# Mutating an antibody against a lipoyl-binding domain-containing protein

Target, a bacterial lipoyl-binding domain-containing protein: MSGDGRVKAPIPGIVTQIFVQVGDAVTLGQPLLILEAMKMENQIRAPRDGTLASVNVSAGEGVTLGQLLVELA

Starting antibody Fv (heavy chain H: and light chain L:, each numbered sequentially): VH: QVQLVQSGAEVKKPGSSVKVSCKASGGSIRGYYISWVRQAPGQGLEWMGWILLVYRITNYAQKFQGRVIITADESSNTAYMELNSLKSEDTAVYYCAKDLNDYFSDSDDDDALALGIWGQGTMVTVSS VL: DIVLTQTPLSLPVSLGDQASISCRSSQSVLDSDVNPYPHWYLQKPGQSPKLLIYKISERASGVPDRFSGSGSGTDFTLKISRVEAEDLGVYFCSQATEDLRLTFGAGTKLELK

Structure prediction before any mutation:
């Protein structure tokens, strides 16, 4: 069963951009969102091919470690 | 079951660089934080940084920012640590270590950076 | 930045003694929803460190039940109910900052009298 469909914040920060919406088909490595942390913009990329099942954050939102950002089906 | 095997000991001159490898077997490191920790002779443990391989996101200790580069290669299941501009005080055993928890498997975050599996260590000696 | 202060730095024991090692953090886990809990490692002579206790009190796989961890706030303790020869070595506590930078205490050497 896929635990790798849950894309969680790997470090606390601020989500500055979201590139995807529910229903989008994505491929491995495709940028999903930008997480600003450590004074850098970090691209959070799809960990596998899949379809966006949910988007659990908004642009401008501060997130904590392990907070669910998006989920692939 | 995961094992981390590091590259062999190195002797370096001041001002040079070293790159230590950390190859995993018995399971993928793709979904884990891999840390680098060093220990100078007779001294304690000093965390240098980590990489989360799946996103290639790194975080470095402030002391090493600008001198350390941590990378990983998913196809070879190997992490690397490169330390530049070596000084005699960089003489130490360098360890790689894998976080206990798989980034993908559970949602419990309050055990972050519990380093569950350690490599055997790589002695780096910096002398003129 | 977190500073972890371990006491004592050297703990001479006889086999069979109870041992207690303290780790004090400059920053309370109770102050933040996001601060990771402390962990403990044992480094036996000539070996890599091994994870012993995580999340204050959880024993890592294969760790005997004579090891226990406790604490809250800034004060954390590792106890060994009956010291065995295999327990000798240097004990380190660790804690990560909320932005996931790891810090270790200076270590406590458990050694025979």

All structures and effects on binding are computed predictions, not measurements.

## Step 1

What does H:Ser107→Leu, in CDR-H3, do to the starting design?

Result: The mutant ranks better and becomes the best design so far. Serine only grazes target Lys8, whereas leucine lies against target Leu65 and Gly66, probably a good match for a larger nonpolar side chain. Elsewhere, L:Leu100 gains target Ile11 and Pro12, while H:Val54 and H:Phe104 lose target Pro47 and H:Tyr55 loses target Arg45.

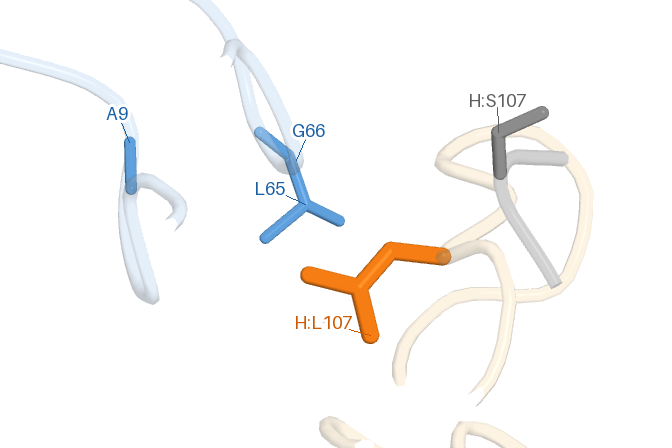
H:Ser107→Leu, with the old binder laid onto the new pose, the old side chain gray, the new one orange, and target Ala9, Leu65 and Gly66 blue. Dashes in these pictures mark polar contacts in a single prediction; the text goes by what most predictions agree on, which may be fewer bonds.

## Step 2

How does H:Tyr33→Arg fare in CDR-H1?

Result: It comes out far behind in the prediction and is dropped. Both residues hydrogen-bond to the backbone of target Pro10, but L:Leu100 loses target Ile11 and Pro12. These changes do not readily explain so large a fall.

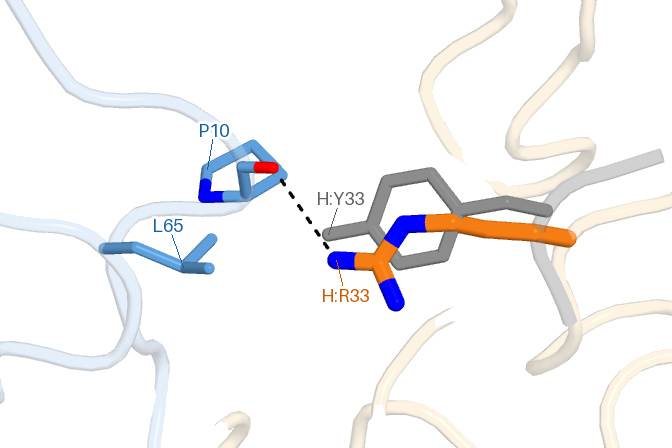
H:Tyr33→Arg beside target Pro10 and Leu65.

## Step 3

What happens when H:Tyr55→Phe removes a hydroxyl from CDR-H2?

Result: The design is predicted to bind more tightly, so H:Phe55 is carried forward with H:Leu107. Tyrosine rests against target Ile44, while phenylalanine meets both Ile44 and Pro10. These nonpolar neighbours plausibly prefer a ring without a polar tip.

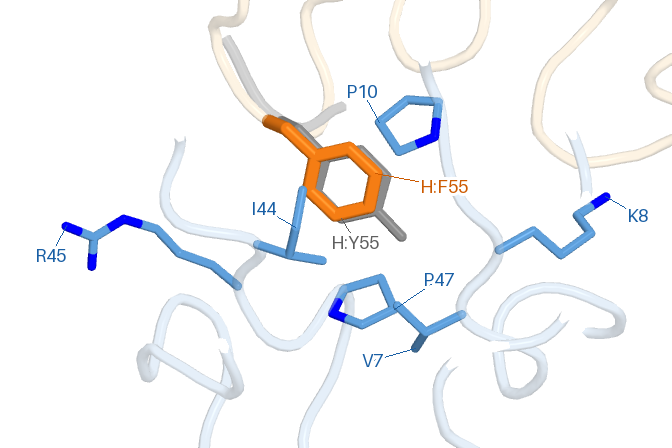
H:Tyr55→Phe among target residues including Pro10, Ile44 and Arg45.

## Step 4

With H:Phe55 in place, what does H:Tyr33→Arg do?

Result: This time it ranks about level with the best design so far, and tyrosine stays. The hydrogen bond to the backbone of target Pro10 persists, while H:Leu107 loses target Leu65 and Gly66 and L:Leu100 loses target Ile11. A mutation's effect may depend on its background, though the contacts do not explain the difference from step 2.

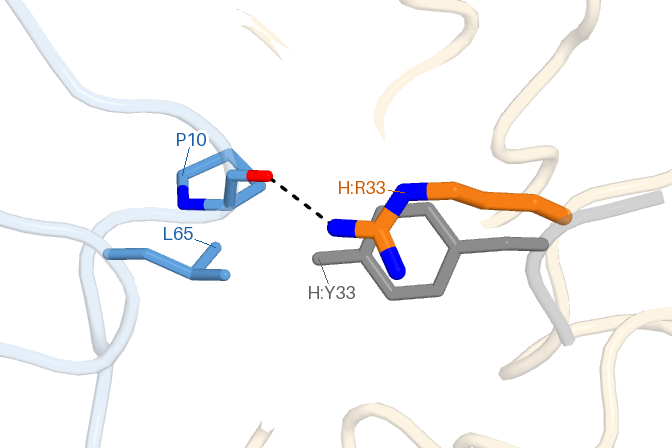
H:Tyr33→Arg with target Pro10 and Leu65.

## Step 5

What is the effect of H:Phe104→Leu in CDR-H3?

Result: Predicted binding is much weaker, and the mutation is discarded. Phenylalanine sits against target Asp4, whereas leucine only brushes target Ser2, Gly3 and Pro47. L:Leu100 also loses target Pro12. The flat ring may fit here in a way that a branched chain cannot.

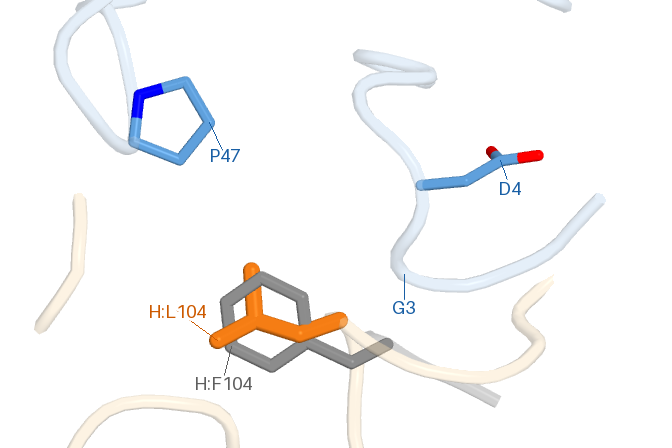
H:Phe104→Leu near target Gly3, Asp4 and Pro47.

## Step 6

How does the design respond to L:Val34→Thr in CDR-L1?

Result: Its rank is essentially unchanged, and valine is kept. Valine just reaches target Thr64, and the similarly sized but polar threonine makes no lasting contact. The position seems peripheral.

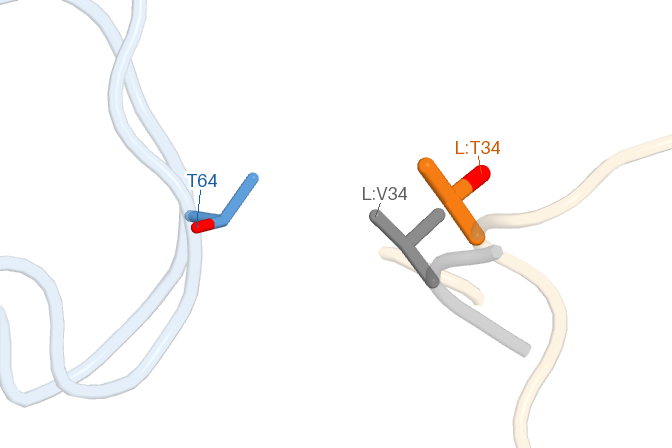
L:Val34→Thr with target Thr64.

## Step 7

What follows from L:Asp99→Phe in CDR-L3?

Result: The prediction is roughly a tie, so aspartate stays. Aspartate only skims target Ile11, while phenylalanine settles against target Met38. However, H:Asn59 loses that same methionine and L:Leu100 loses target Ile11, so the gain and losses may cancel.

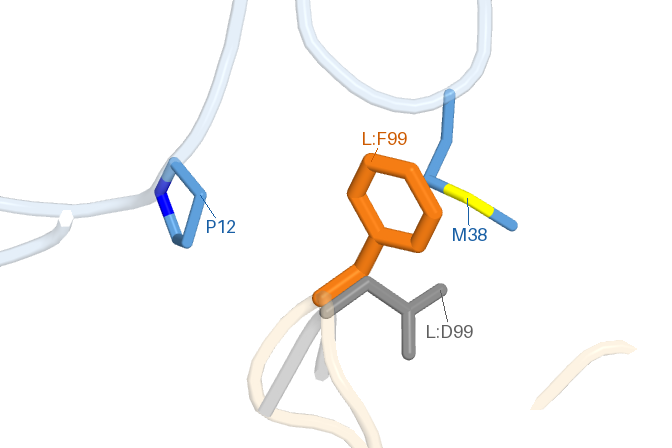
L:Asp99→Phe with target Pro12 and Met38.

## Step 8

What happens when H:Phe104→Tyr adds a hydroxyl to CDR-H3?

Result: The mutant ranks worse and is set aside. Tyrosine gives up the contact with target Asp4 and finds no stable replacement. Next door, H:Tyr103 gains a hydrogen bond to the backbone of target Arg6 but leaves target Pro10. An aromatic ring alone is apparently not enough, and the hydroxyl may disturb how the loop sits.

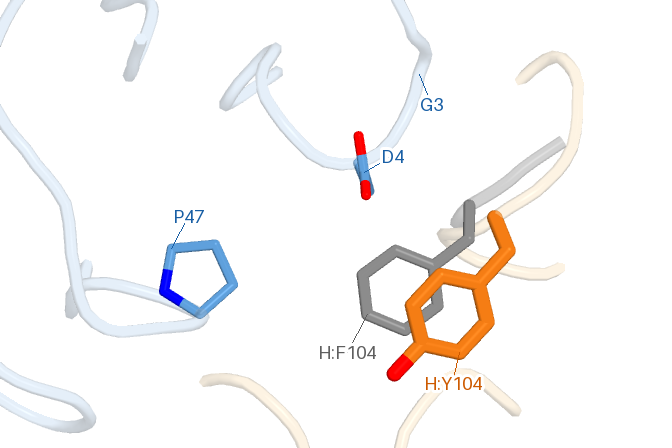
H:Phe104→Tyr with target Gly3, Asp4 and Pro47.

## Step 9

How does H:Phe104→Ala, which leaves only a methyl group, compare?

Result: It comes out behind in the prediction, and phenylalanine remains. Alanine trades target Asp4 for Ser2 and hydrogen-bonds through its backbone to target Lys8, while H:Val54 and H:Asp102 reach target Met1. Meanwhile, the backbone of H:Tyr103 loses its hydrogen bond to target Lys8, and L:Leu100 loses target Ile11 and Pro12.

All three replacements give up target Asp4, which suggests a specific fit for phenylalanine. Size alone cannot explain the pattern, since alanine costs less than leucine.

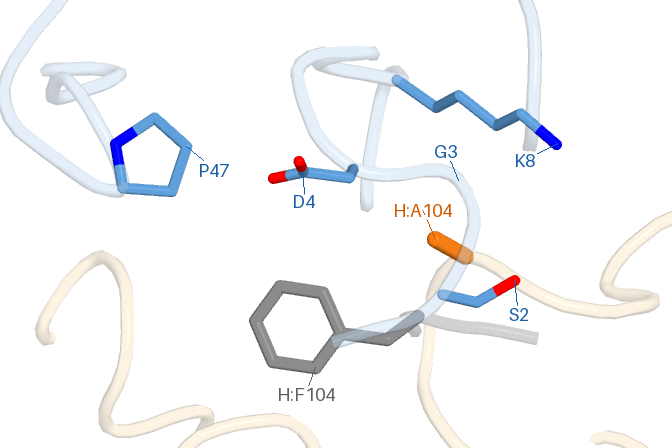
H:Phe104→Ala with target Ser2, Gly3, Asp4, Lys8 and Pro47.

## Step 10

What does the charge reversal L:Glu98→Lys do in CDR-L3?

Result: Predicted binding stays about the same, and the mutation is not adopted. Either side chain makes only glancing contact with target Pro12, so the charge here probably matters little to the target.

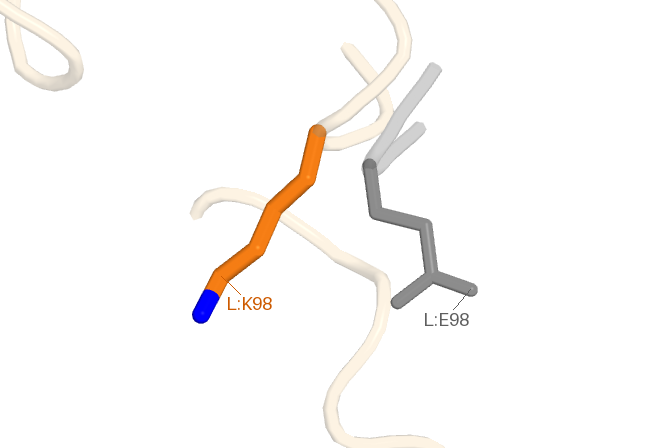
L:Glu98→Lys, with no target residue close enough to be drawn.

## Step 11

Where does H:Thr58→Ala, in CDR-H2, leave the design?

Result: It ranks about even with the best design so far, which keeps threonine. Both residues lie at the edge of contact with target Met38. H:Leu52 loses target Pro10 and L:Leu100 loses target Pro12, at no evident cost.

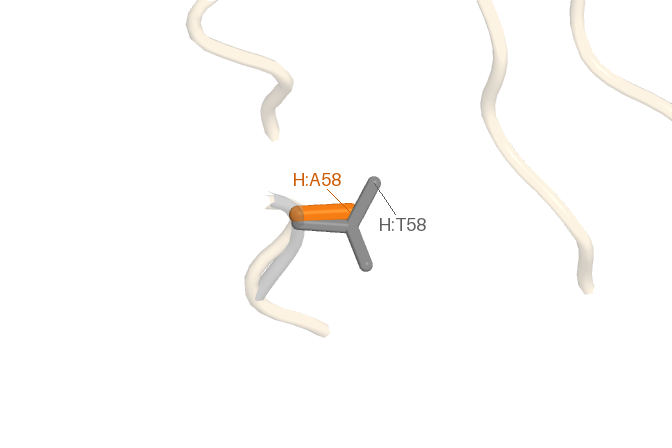
H:Thr58→Ala, with no target residue near enough to show.

## Step 12

What comes of adding a positive charge to CDR-H3 with H:Ser105→Arg?

Result: The ranking hardly moves, and serine is retained. Serine lightly touches target Lys8, while arginine has no consistent partner on the target. Its long side chain may simply lie in solvent.

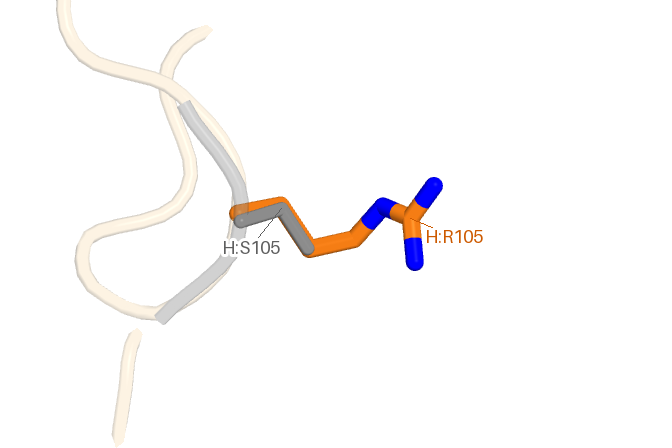
H:Ser105→Arg, with no target residue within drawing range.

## Step 13

How does H:Phe55→Val play out in CDR-H2?

Result: The design is predicted to bind more weakly, so phenylalanine stays. Valine keeps target Pro10 but not Ile44, suggesting that it is too short to span both. H:Ile57 picks up target Ile44 and L:Asp99 meets target Met38, but H:Tyr103 loses target Pro10 and L:Leu100 loses target Pro12.

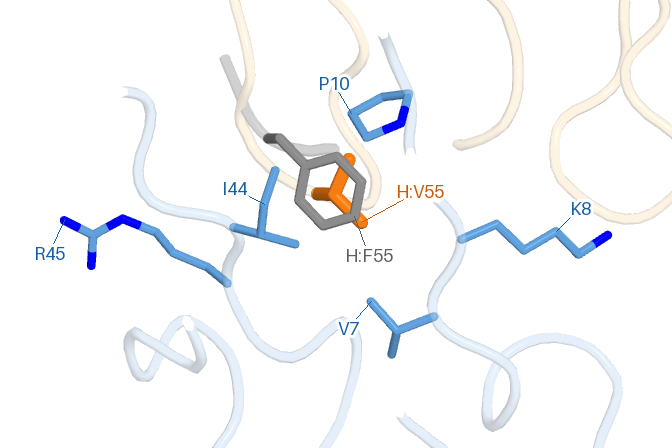
H:Phe55→Val with target Val7, Lys8, Pro10, Ile44 and Arg45.

## Step 14

What does H:Tyr103→Leu change in CDR-H3?

Result: The mutant ranks far worse and is dropped. Leucine still lies against target Lys8 and Pro10, but both hydrogen bonds to Lys8 disappear, one from the binder's backbone and one from the tyrosine side chain. Their loss is a likely cause, as nonpolar contact cannot replace such directional anchoring.

The wider interface shifts too. H:Trp50 loses target Ile11, L:Leu100 loses target Pro12, and H:Arg56 approaches the like-charged target Arg45, although H:Val54 and H:Phe104 regain target Pro47.

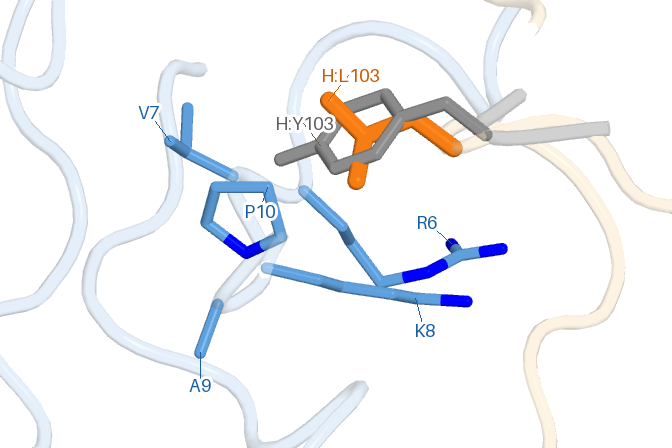
H:Tyr103→Leu along target Arg6 to Pro10.

## Step 15

What is the outcome of H:Phe55→Lys in CDR-H2?

Result: It falls far behind in the prediction and is not kept. The variant cannot be placed reliably on the target, so its contacts are unknown. A flexible, charged side chain presumably suits target Pro10 and Ile44 much less than the ring does.

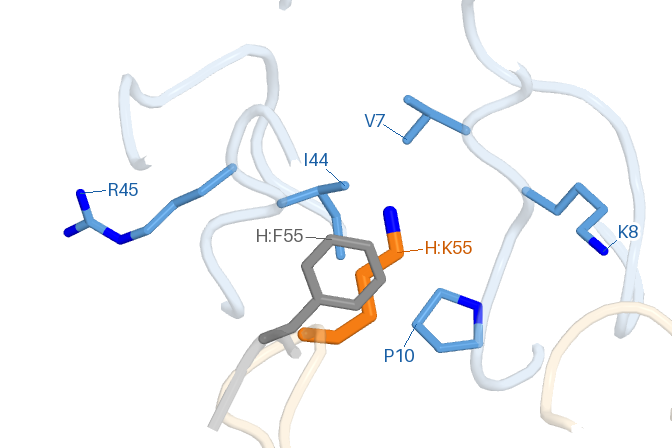
H:Phe55→Lys, laid onto the earlier design's pose, with target residues including Pro10, Ile44 and Arg45.

## Step 16

How does H:Asn101→Tyr fare in CDR-H3?

Result: Neither design is clearly ahead in the prediction, and asparagine stays. A faint contact with target Leu65 gives way to a faint one with target Lys8. H:Leu107 loses target Leu65 and Gly66, and L:Leu100 loses target Pro12. As in step 4, the H:Leu107 contacts vanish without a clear penalty, so they may not fully explain step 1.

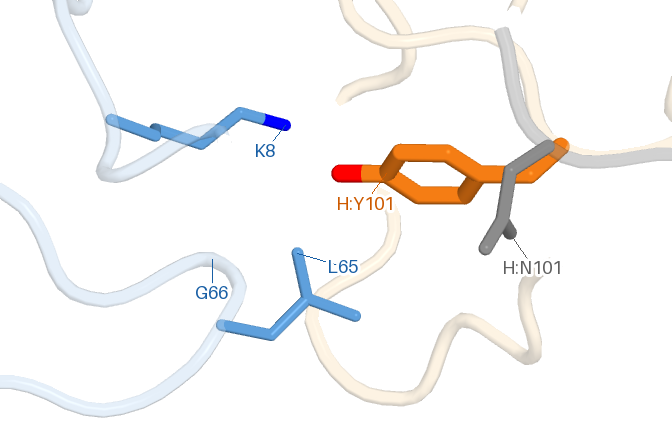
H:Asn101→Tyr with target Lys8, Leu65 and Gly66.

## The best design

The overall best design carries H:Ser107→Leu and H:Tyr55→Phe. It ranks far better than the start, and its interface is predicted with moderate confidence.

Final sequence: VH: QVQLVQSGAEVKKPGSSVKVSCKASGGSIRGYYISWVRQAPGQGLEWMGWILLVFRITNYAQKFQGRVIITADESSNTAYMELNSLKSEDTAVYYCAKDLNDYFSDLDDDDALALGIWGQGTMVTVSS VL: DIVLTQTPLSLPVSLGDQASISCRSSQSVLDSDVNPYPHWYLQKPGQSPKLLIYKISERASGVPDRFSGSGSGTDFTLKISRVEAEDLGVYFCSQATEDLRLTFGAGTKLELK

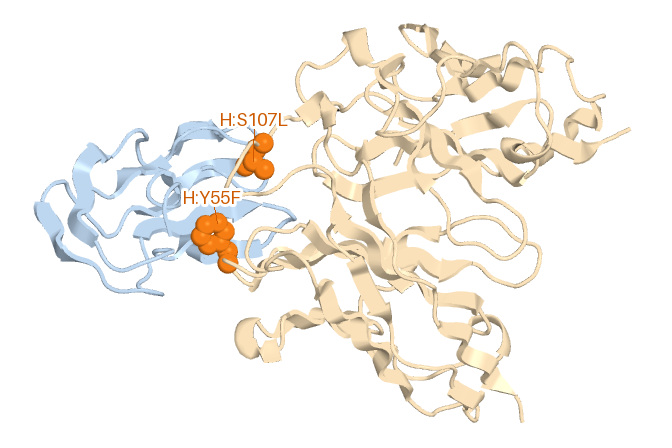
The final complex, with the target pale blue, the binder pale orange, and the side chains from H:Tyr55→Phe and H:Ser107→Leu as orange spheres.

## What this target wants from a binder

The predictions favor nonpolar contact around target Pro10, anchored by hydrogen bonds to the target's backbone. Among the residues tried, they prefer phenylalanine at H:55 to span target Pro10 and Ile44, tyrosine at H:103 to hydrogen-bond with target Lys8, and phenylalanine at H:104 against target Asp4. At H:107 they prefer leucine, which meets target Lys8, Leu65 and Gly66 in the final model. Tyrosine is the safer choice at H:33, since arginine ranks far worse in one background and level in another.

Other modelled contacts are untested by mutation. These include a salt bridge from H:Arg30 to target Asp4, H:Trp50 against target Ile11, and L:Leu100 across target Ile11, Pro12 and Leu65.

Mutations at the fringe (L:34, L:98, L:99, H:58, H:101 and H:105) bring no clear predicted gain. The predictions argue against a short or charged side chain at H:55, a ring hydroxyl at H:55 or H:104, removing the ring at H:104, and giving up the hydrogen bonds of H:Tyr103.